Heavy- and light-chain substitutions against a PEGA domain protein from Thermaceae

Target, PEGA domain protein (Thermaceae): MLLGGLGLWWRGRAPDPARPTLYPVEFRLEPPGPRASVAVLEAPEGSQMPVGVELAEVPGVVVFDRPGVYRIRVRVPGRVPVESLIEVPSPGGVSIHLR
Starting antibody, heavy-chain and light-chain variable domains, each numbered sequentially from its first residue: VH: EVQLVQSGAEVKKPGESLKISCQAFGYDREFLQVEWIRQMPGQGLEWIGLIADLMKVINYNENFKGQATLSADKSSSTAYLQWSSLKASDTAMYFCARRSDDPDEQHALAYWGQGTMVTVSS VL: DVVMTQTPLSLPVTPGEPASISCTSGQSLLLSSGDSYLHWYLQKPGQSPKLLIYKVSNRLSGVPDRFSGSGSGTDFTLKISRVEAEDVGVYFCSQRRQSPLTFGQGTKLEIK

The two are predicted to dock like this:
Amino acid sequence: MLLGGLGLWWRGRAPDPARPTLYPVEFRLEPPGPRASVAVLEAPEGSQMPVGVELAEVPGVVVFDRPGVYRIRVRVPGRVPVESLIEVPSPGGVSIHLR
Amino acid sequence: EVQLVQSGAEVKKPGESLKISCQAFGYDREFLQVEWIRQMPGQGLEWIGLIADLMKVINYNENFKGQATLSADKSSSTAYLQWSSLKASDTAMYFCARRSDDPDEQHALAYWGQGTMVTVSS
Amino acid sequence: DVVMTQTPLSLPVTPGEPASISCTSGQSLLLSSGDSYLHWYLQKPGQSPKLLIYKVSNRLSGVPDRFSGSGSGTDFTLKISRVEAEDVGVYFCSQRRQSPLTFGQGTKLEIK
């Protein structure tokens, strides 16, 4: 099978691509109790996750568009954000250690 | 290469609403993602917000919450900015933009539409 | 919001001479990776902004090497070693360390 995936568009007619595989990841906070927001600061090659904006609230599930290593920021309101590296997929979820 | 094509200039009266479009080419339409920036005449750049359709993310600058509404139509690869109850001070060039997919550049706005001039006057 | 302050706001330059633009952020733009999310854009007259330099010092492909960026943390500089007529426009620094994305006020570079 040739994977010539050039990602090119032409003359306003593009094939309807297959829906991309998505990777839900459960986020837990340690210690539990606070609620926080999550942003992606760095995404792996090929990811089209929005970067530098708050994506979702945690604890909870955040959905990623590609496997790889992500740098994320977790912010509890009024506190200094925590940066962490996570790997996707993560079927057991991730625990973010607050400060 | 990604290209962003915006709808044409508009002349509006105070109190009217606005809906402008940004059609994207050169990427997988499942990943429609657009940011909106405005530039008032002779002034700097203000970020309005971001919509990423696949991830169901809409993020607004707090200064524009309640005024701006972002939406997307994946089937036409088009993002929209709606603005309710325009004021004369909303006269501006409105840009759509998109980040690079390059991991080293993904925080920057690599692709910009040509801009849509919106004039709000009596 | 992270306030970005540019100086000067107006920069008349004789062709062939150097130019320097300062950008100061109200908060550190440094990530734990060591990168700073400080970018430079040029808006030529009648055009949309175009990315020139990303993460302080990295020139986008096609940007002449007379453009250079430096700095870290909160203080950043864009330099043009020898200004040419095509360099006329408004230069903006920006940060993406935190939402909302914010820009400096712009520096209008003109040939005098």

All structures and binding outcomes described here are computed predictions; nothing has been measured in the laboratory.

1. Is the variant with heavy-chain aspartate 28 to glutamate and heavy-chain aspartate 101 to phenylalanine a stronger or weaker binder than the best design so far?
Prediction: Neither; it is about on par, so the starting antibody remains the best design so far. Residue 28, in CDR-H1, has no steady target contact as either acid. In CDR-H3, Asp101 only brushes the target's Gln48, while Phe101 rests against it. The added contact brings no clear predicted gain, perhaps because Gln48 is polar and offers an aromatic ring little.

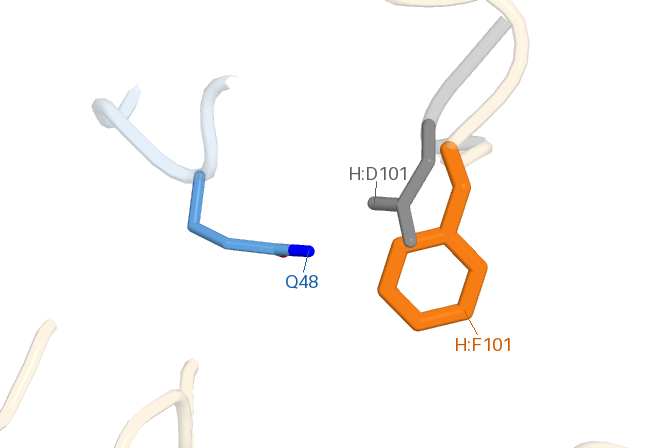
Heavy-chain aspartate 101 to phenylalanine beside the target's Gln48, with the old side chain in gray, the new one in orange and the target in blue. In every panel, a dashed line is a polar contact in that particular model; the text counts only contacts that most of the models share.

2. In terms of binding, is the variant with heavy-chain phenylalanine 31 to methionine and light-chain serine 99 to glutamine an improvement or a regression over the best design so far?
Prediction: Neither; it performs on par, and the substitutions are not carried forward. In CDR-H1, Phe31 touches the target's Pro20 and Gln48; Met31 keeps only Gln48. In CDR-L3, Ser99 makes only slight contacts, whereas Gln99 meets Val53 and hydrogen-bonds to the backbone of Glu54. The loss on one chain and the gain on the other may offset each other, but the pair cannot be separated.

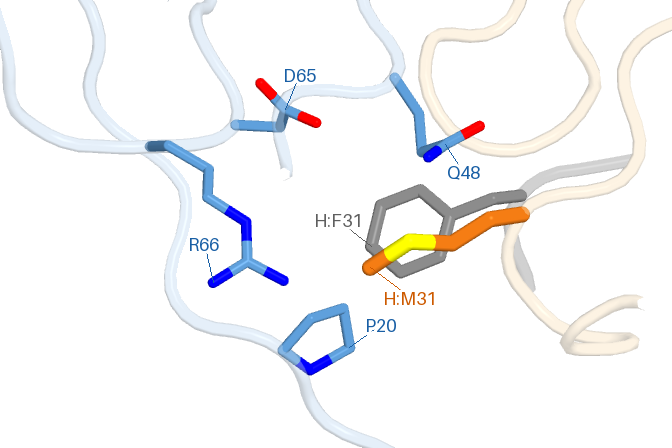
Heavy-chain phenylalanine 31 to methionine, with the target's Pro20, Gln48, Asp65 and Arg66.

3. True or false: with heavy-chain phenylalanine 31 to glutamate, the antibody no longer binds the target as well as the best design so far.
Prediction: True, it binds far less well, and the best design so far keeps Phe31. The phenylalanine lies against the target's Pro20 and Gln48. With glutamate, the model gives no reliable placement, so the new contacts cannot be read. A likely reason is that a charged side chain is a poor substitute for a nonpolar one beside Pro20.

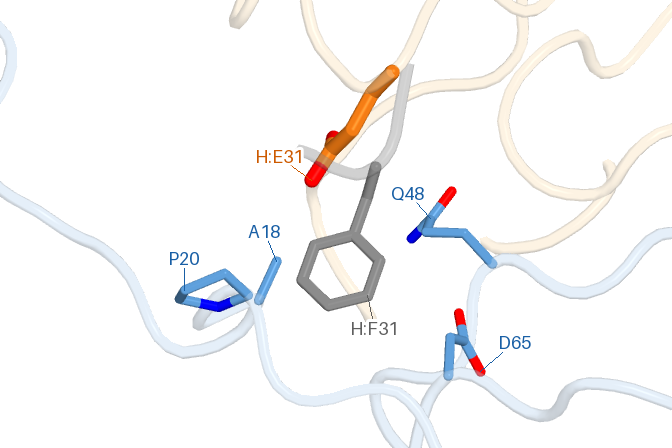
Heavy-chain phenylalanine 31 to glutamate, with the target's Ala18, Pro20, Gln48 and Asp65.

4. Do heavy-chain glutamate 30 to leucine and light-chain serine 99 to threonine strengthen how the antibody holds onto the target?
Prediction: No, binding stays roughly where it is, and neither substitution is kept. In CDR-H1, Glu30 and Leu30 both sit against the target's Pro20. In CDR-L3, Thr99 replaces the slight contacts of Ser99 with hydrogen bonds to the backbone of Gly52 and to Glu54. The contacts do not explain why these extra bonds bring no predicted gain.

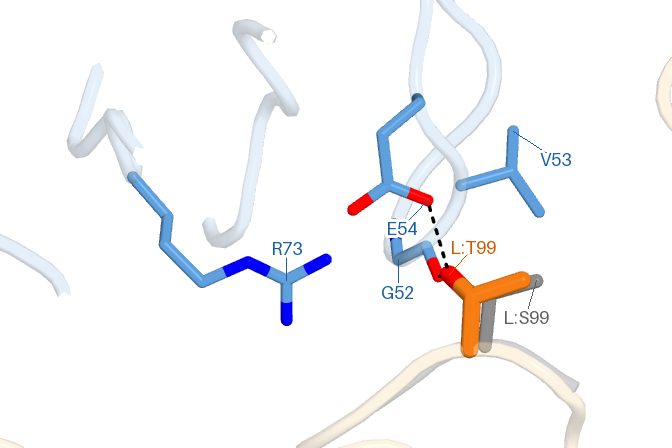
Light-chain serine 99 to threonine, with the target's Gly52, Val53, Glu54 and Arg73.

5. Does light-chain leucine 31 to glutamine hurt the antibody's binding?
Prediction: No, binding is essentially unchanged, and the best design so far stays as it is. In CDR-L1, Leu31 rests on the target's Leu41. Gln31 gives up that nonpolar contact and hydrogen-bonds to Arg71 instead, while heavy-chain His107 now touches Leu41. One plausible reading is that the polar contact makes up for the lost nonpolar one.

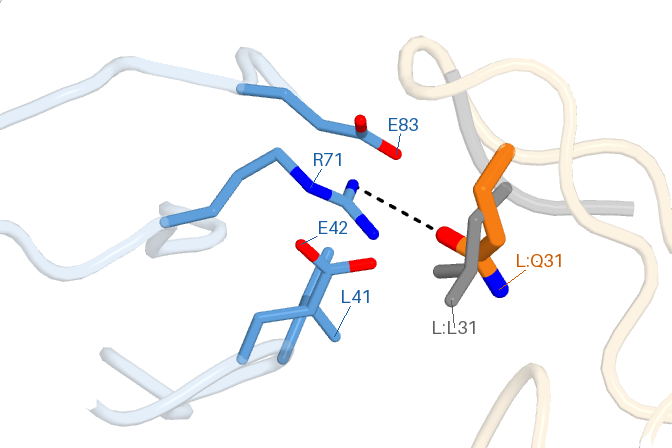
Light-chain leucine 31 to glutamine, with the target's Leu41, Glu42, Arg71 and Glu83.

6. Is the heavy-chain leucine 50 to aspartate variant a stronger or weaker binder than the best design so far?
Prediction: Weaker, by a large margin, so Leu50 is retained. This CDR-H2 leucine lies against the target's Pro50 and Val53, both nonpolar. The model cannot place the aspartate variant reliably, leaving no trustworthy new contacts to describe. The probable problem is a negative charge put where the target offers nonpolar surface.

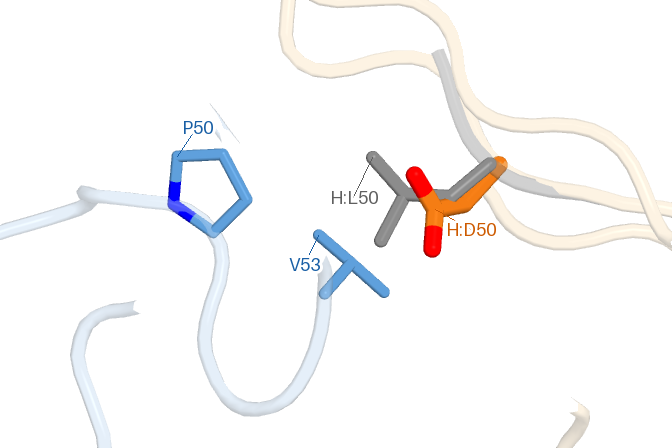
Heavy-chain leucine 50 to aspartate, the variant laid onto the earlier design's pose, with the target's Pro50 and Val53.

7. In terms of binding, is the variant with light-chain arginine 96 to glutamate and light-chain serine 99 to leucine an improvement or a regression over the best design so far?
Prediction: A regression, and a large one; both original residues stay. In CDR-L3, Arg96 touches the target's Gly52, and Ser99 lightly meets Gly52, Val53 and Arg73. The variant has no dependable pose. Reversing the charge at 96 may be harmful with the target's Glu54 nearby, but the leucine arrives at the same time, so the blame cannot be assigned.

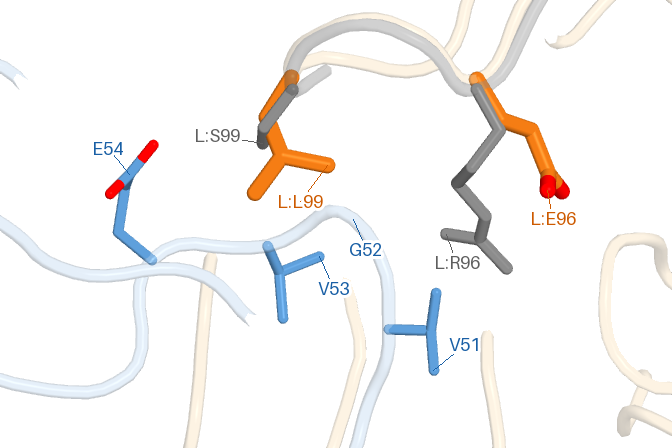
Light-chain arginine 96 to glutamate and serine 99 to leucine, the variant laid onto the earlier design's pose, with the target's Val51, Gly52, Val53 and Glu54.

8. True or false: with heavy-chain arginine 98 to leucine and light-chain arginine 97 to valine, the antibody no longer binds the target as well as the best design so far.
Prediction: True, it binds plainly less well, and both arginines remain. In CDR-H3, Arg98 hydrogen-bonds to the target's Gln48; Leu98 has no steady contact. In CDR-L3, Arg97 forms a salt bridge with Glu83, although it also lies near the like-charged Arg73. Val97 keeps the backbone hydrogen bond to Arg73 but loses the salt bridge. Losing these polar contacts probably costs binding, though the share of each is unknown.

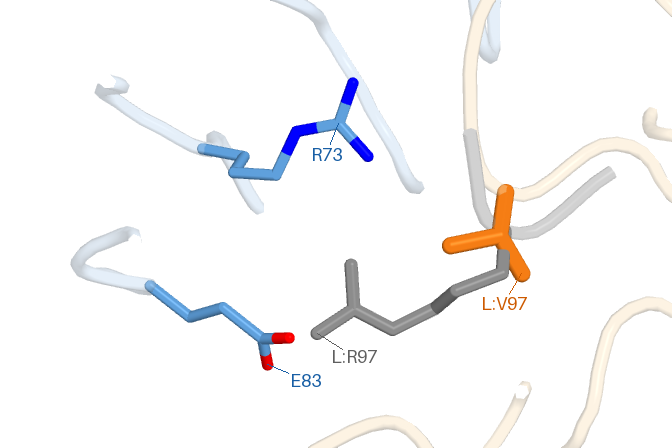
Light-chain arginine 97 to valine, with the target's Arg73 and Glu83.

9. Do heavy-chain methionine 55 to phenylalanine and heavy-chain valine 57 to leucine strengthen how the antibody holds onto the target?
Prediction: No, binding stays about level, and the substitutions are set aside. Both residues are in CDR-H2. Met55 touches the target's Met49 and Pro50; Phe55 keeps these and adds Gln48 and Asp65. Val57 and Leu57 both rest on Pro50 and Leu55. The new side chains are also nonpolar, which may be why little changes.

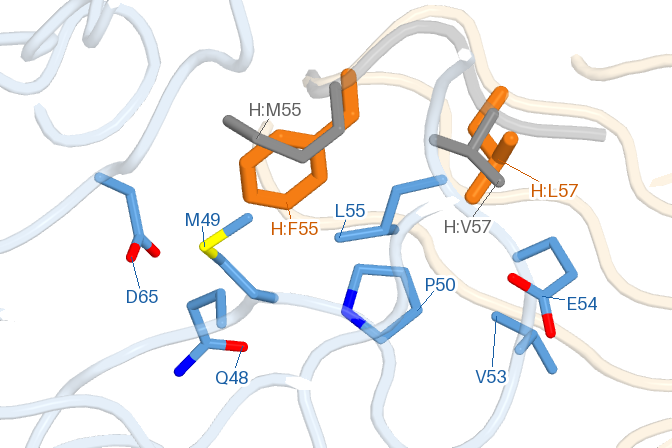
Heavy-chain methionine 55 to phenylalanine and valine 57 to leucine, with the target's Gln48, Met49, Pro50, Val53, Glu54, Leu55 and Asp65.

10. Does light-chain glutamine 98 to aspartate hurt the antibody's binding?
Prediction: No, it helps, and Asp98 is carried forward in the new best design so far. In CDR-L3, the neutral Gln98 hydrogen-bonds to the target's Arg75. Asp98 forms salt bridges with both Arg73 and Arg75. As this is the only substitution, the predicted gain belongs to it, and the likely reason is a negative charge facing two positive ones.

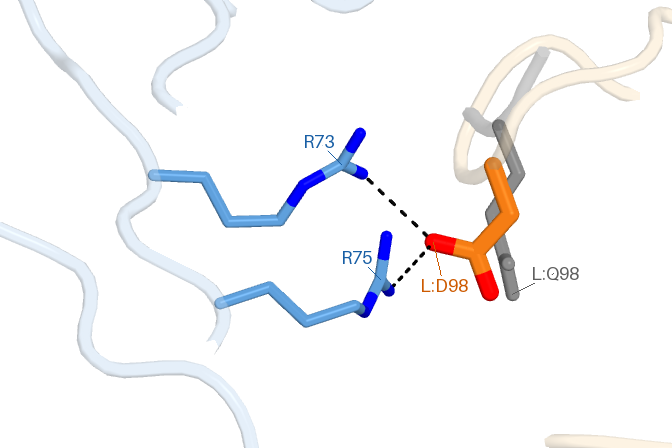
Light-chain glutamine 98 to aspartate, with the target's Arg73 and Arg75.

11. Is the variant with heavy-chain arginine 29 to histidine and light-chain aspartate 98 to glycine a stronger or weaker binder than the best design so far?
Prediction: Weaker, by a large margin, so Asp98 and Arg29 stay. Residue 29, in CDR-H1, has no steady target contact before or after. In CDR-L3, Gly98 has no side chain to replace the salt bridges to the target's Arg73 and Arg75, and only grazes Gly52 and Arg73. That loss is the likelier cause, though the histidine's effect is not isolated.

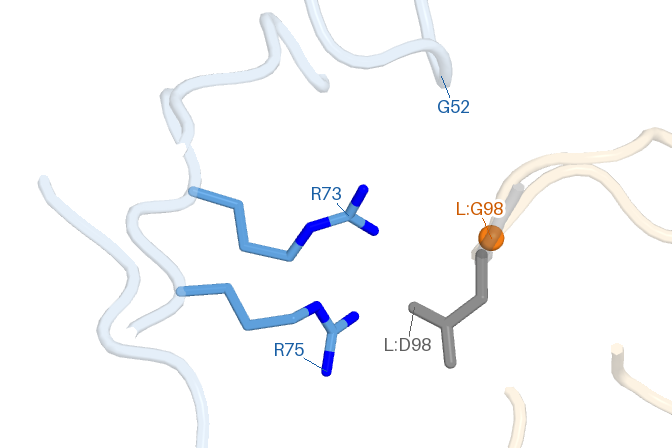
Light-chain aspartate 98 to glycine, with the target's Gly52, Arg73 and Arg75.

12. In terms of binding, is the variant with heavy-chain valine 57 to isoleucine and heavy-chain glutamine 106 to asparagine an improvement or a regression over the best design so far?
Prediction: Neither; it performs on par, and neither change is adopted. In CDR-H2, Ile57 keeps Val57's contacts with the target's Pro50 and Leu55. In CDR-H3, Gln106 touches Ala43 and Val51 and hydrogen-bonds to the backbone of Ala43; the shorter Asn106 has no steady contact. Elsewhere, heavy-chain Glu30 gains a salt bridge with Arg19, which may help to offset that loss.

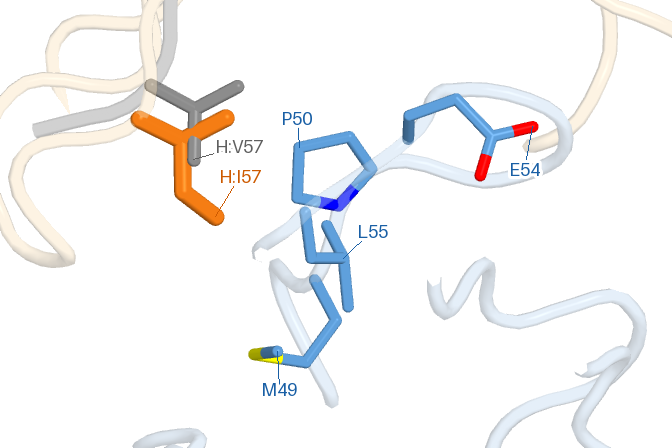
Heavy-chain valine 57 to isoleucine, with the target's Met49, Pro50, Glu54 and Leu55.

13. True or false: with heavy-chain leucine 50 to serine and heavy-chain proline 103 to alanine, the antibody no longer binds the target as well as the best design so far.
Prediction: True, it binds far less well, and both original residues are kept. In CDR-H2, Leu50 rests on the target's Pro50 and Val53, but Ser50 barely reaches Val53. In CDR-H3, Ala103 exchanges Pro103's side-chain contact with Glu45 for a backbone hydrogen bond to it. The whole pose also shifts. Serine is small and polar, a likely handicap on this nonpolar patch, but the two effects are not separated.

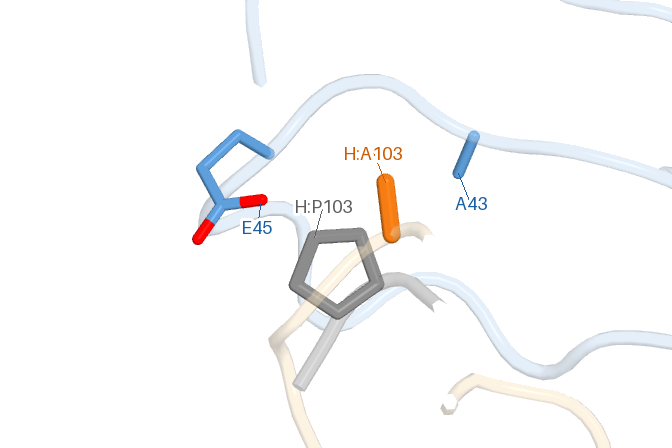
Heavy-chain proline 103 to alanine, with the target's Ala43 and Glu45.

14. Do heavy-chain glutamine 33 to asparagine and heavy-chain proline 103 to arginine strengthen how the antibody holds onto the target?
Prediction: Yes, they strengthen binding, and both join Asp98 in the new best design so far. In CDR-H1, Asn33 keeps the hydrogen bond to the backbone of the target's Gln48 but gives up contact with Pro50. In CDR-H3, Arg103 still lies against Glu45 and adds a backbone hydrogen bond to it. Arginine's positive charge may suit the acidic Glu45, but the gain is shared by an untested pair.

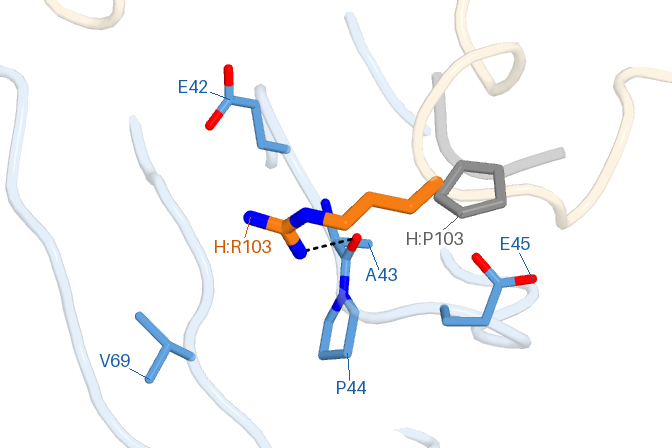
Heavy-chain proline 103 to arginine, with the target's Glu42, Ala43, Pro44, Glu45 and Val69.

15. Do heavy-chain valine 57 to threonine and light-chain serine 99 to lysine hurt the antibody's binding?
Prediction: No, they help, and both are carried into the new best design so far. In CDR-H2, Thr57 keeps the contacts with the target's Pro50 and Leu55. In CDR-L3, Ser99 has a backbone hydrogen bond with Gly52 and touches Val53; Lys99 forms a salt bridge with Glu54 instead. That pairing of opposite charges is a plausible source of the gain, though threonine's part is not isolated.

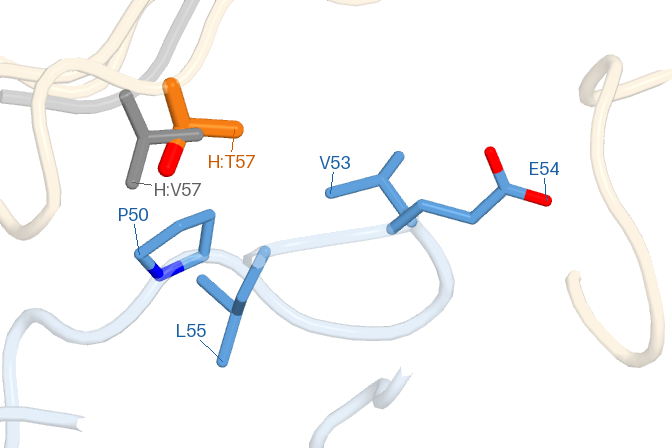
Heavy-chain valine 57 to threonine, with the target's Pro50, Val53, Glu54 and Leu55.

The best design overall is the one from round 15, predicted to bind far better than the starting antibody. It carries heavy-chain Asn33, Thr57 and Arg103, and light-chain Asp98 and Lys99.

Final antibody, heavy-chain and light-chain variable domains: VH: EVQLVQSGAEVKKPGESLKISCQAFGYDREFLNVEWIRQMPGQGLEWIGLIADLMKTINYNENFKGQATLSADKSSSTAYLQWSSLKASDTAMYFCARRSDDRDEQHALAYWGQGTMVTVSS VL: DVVMTQTPLSLPVTPGEPASISCTSGQSLLLSSGDSYLHWYLQKPGQSPKLLIYKVSNRLSGVPDRFSGSGSGTDFTLKISRVEAEDVGVYFCSQRRDKPLTFGQGTKLEIK

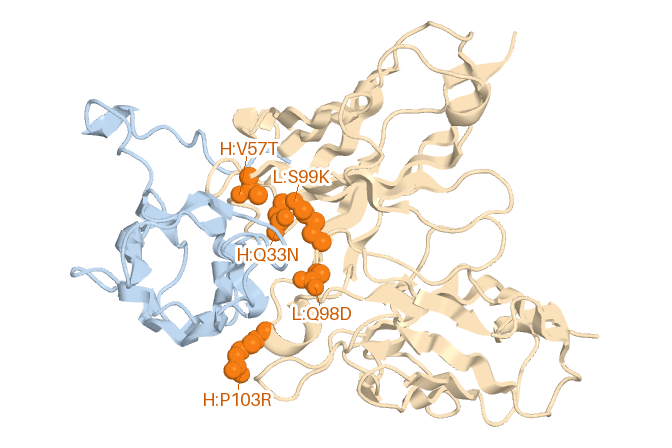
The whole final complex, target in pale blue and antibody in pale orange, with the side chains that differ from the start shown as orange spheres.

What does this target want from a binder? The predictions favor a nonpolar heavy-chain center with charges matched around it. Heavy-chain Leu50 should stay large and nonpolar against the target's Pro50 and Val53: aspartate alone is far worse, and serine is far worse in a pair. Heavy-chain residue 31 favors a nonpolar side chain near Pro20 and Gln48; methionine is tolerated in a pair, but glutamate is not. Heavy-chain residue 57 is more forgiving, since valine, leucine, isoleucine and threonine all keep Pro50 and Leu55 in contact.

On the light chain, residue 98 favors an acid facing the target's Arg73 and Arg75, the clearest single gain. Residue 99 appears to suit lysine opposite Glu54, while glutamine and threonine bring no clear gain in their pairs. Arginine at heavy-chain 103, near Glu45, is promising but not proven alone. It seems wise to avoid acids on the nonpolar patch, glycine at light-chain 98, and the joint loss of heavy-chain Arg98 and light-chain Arg97.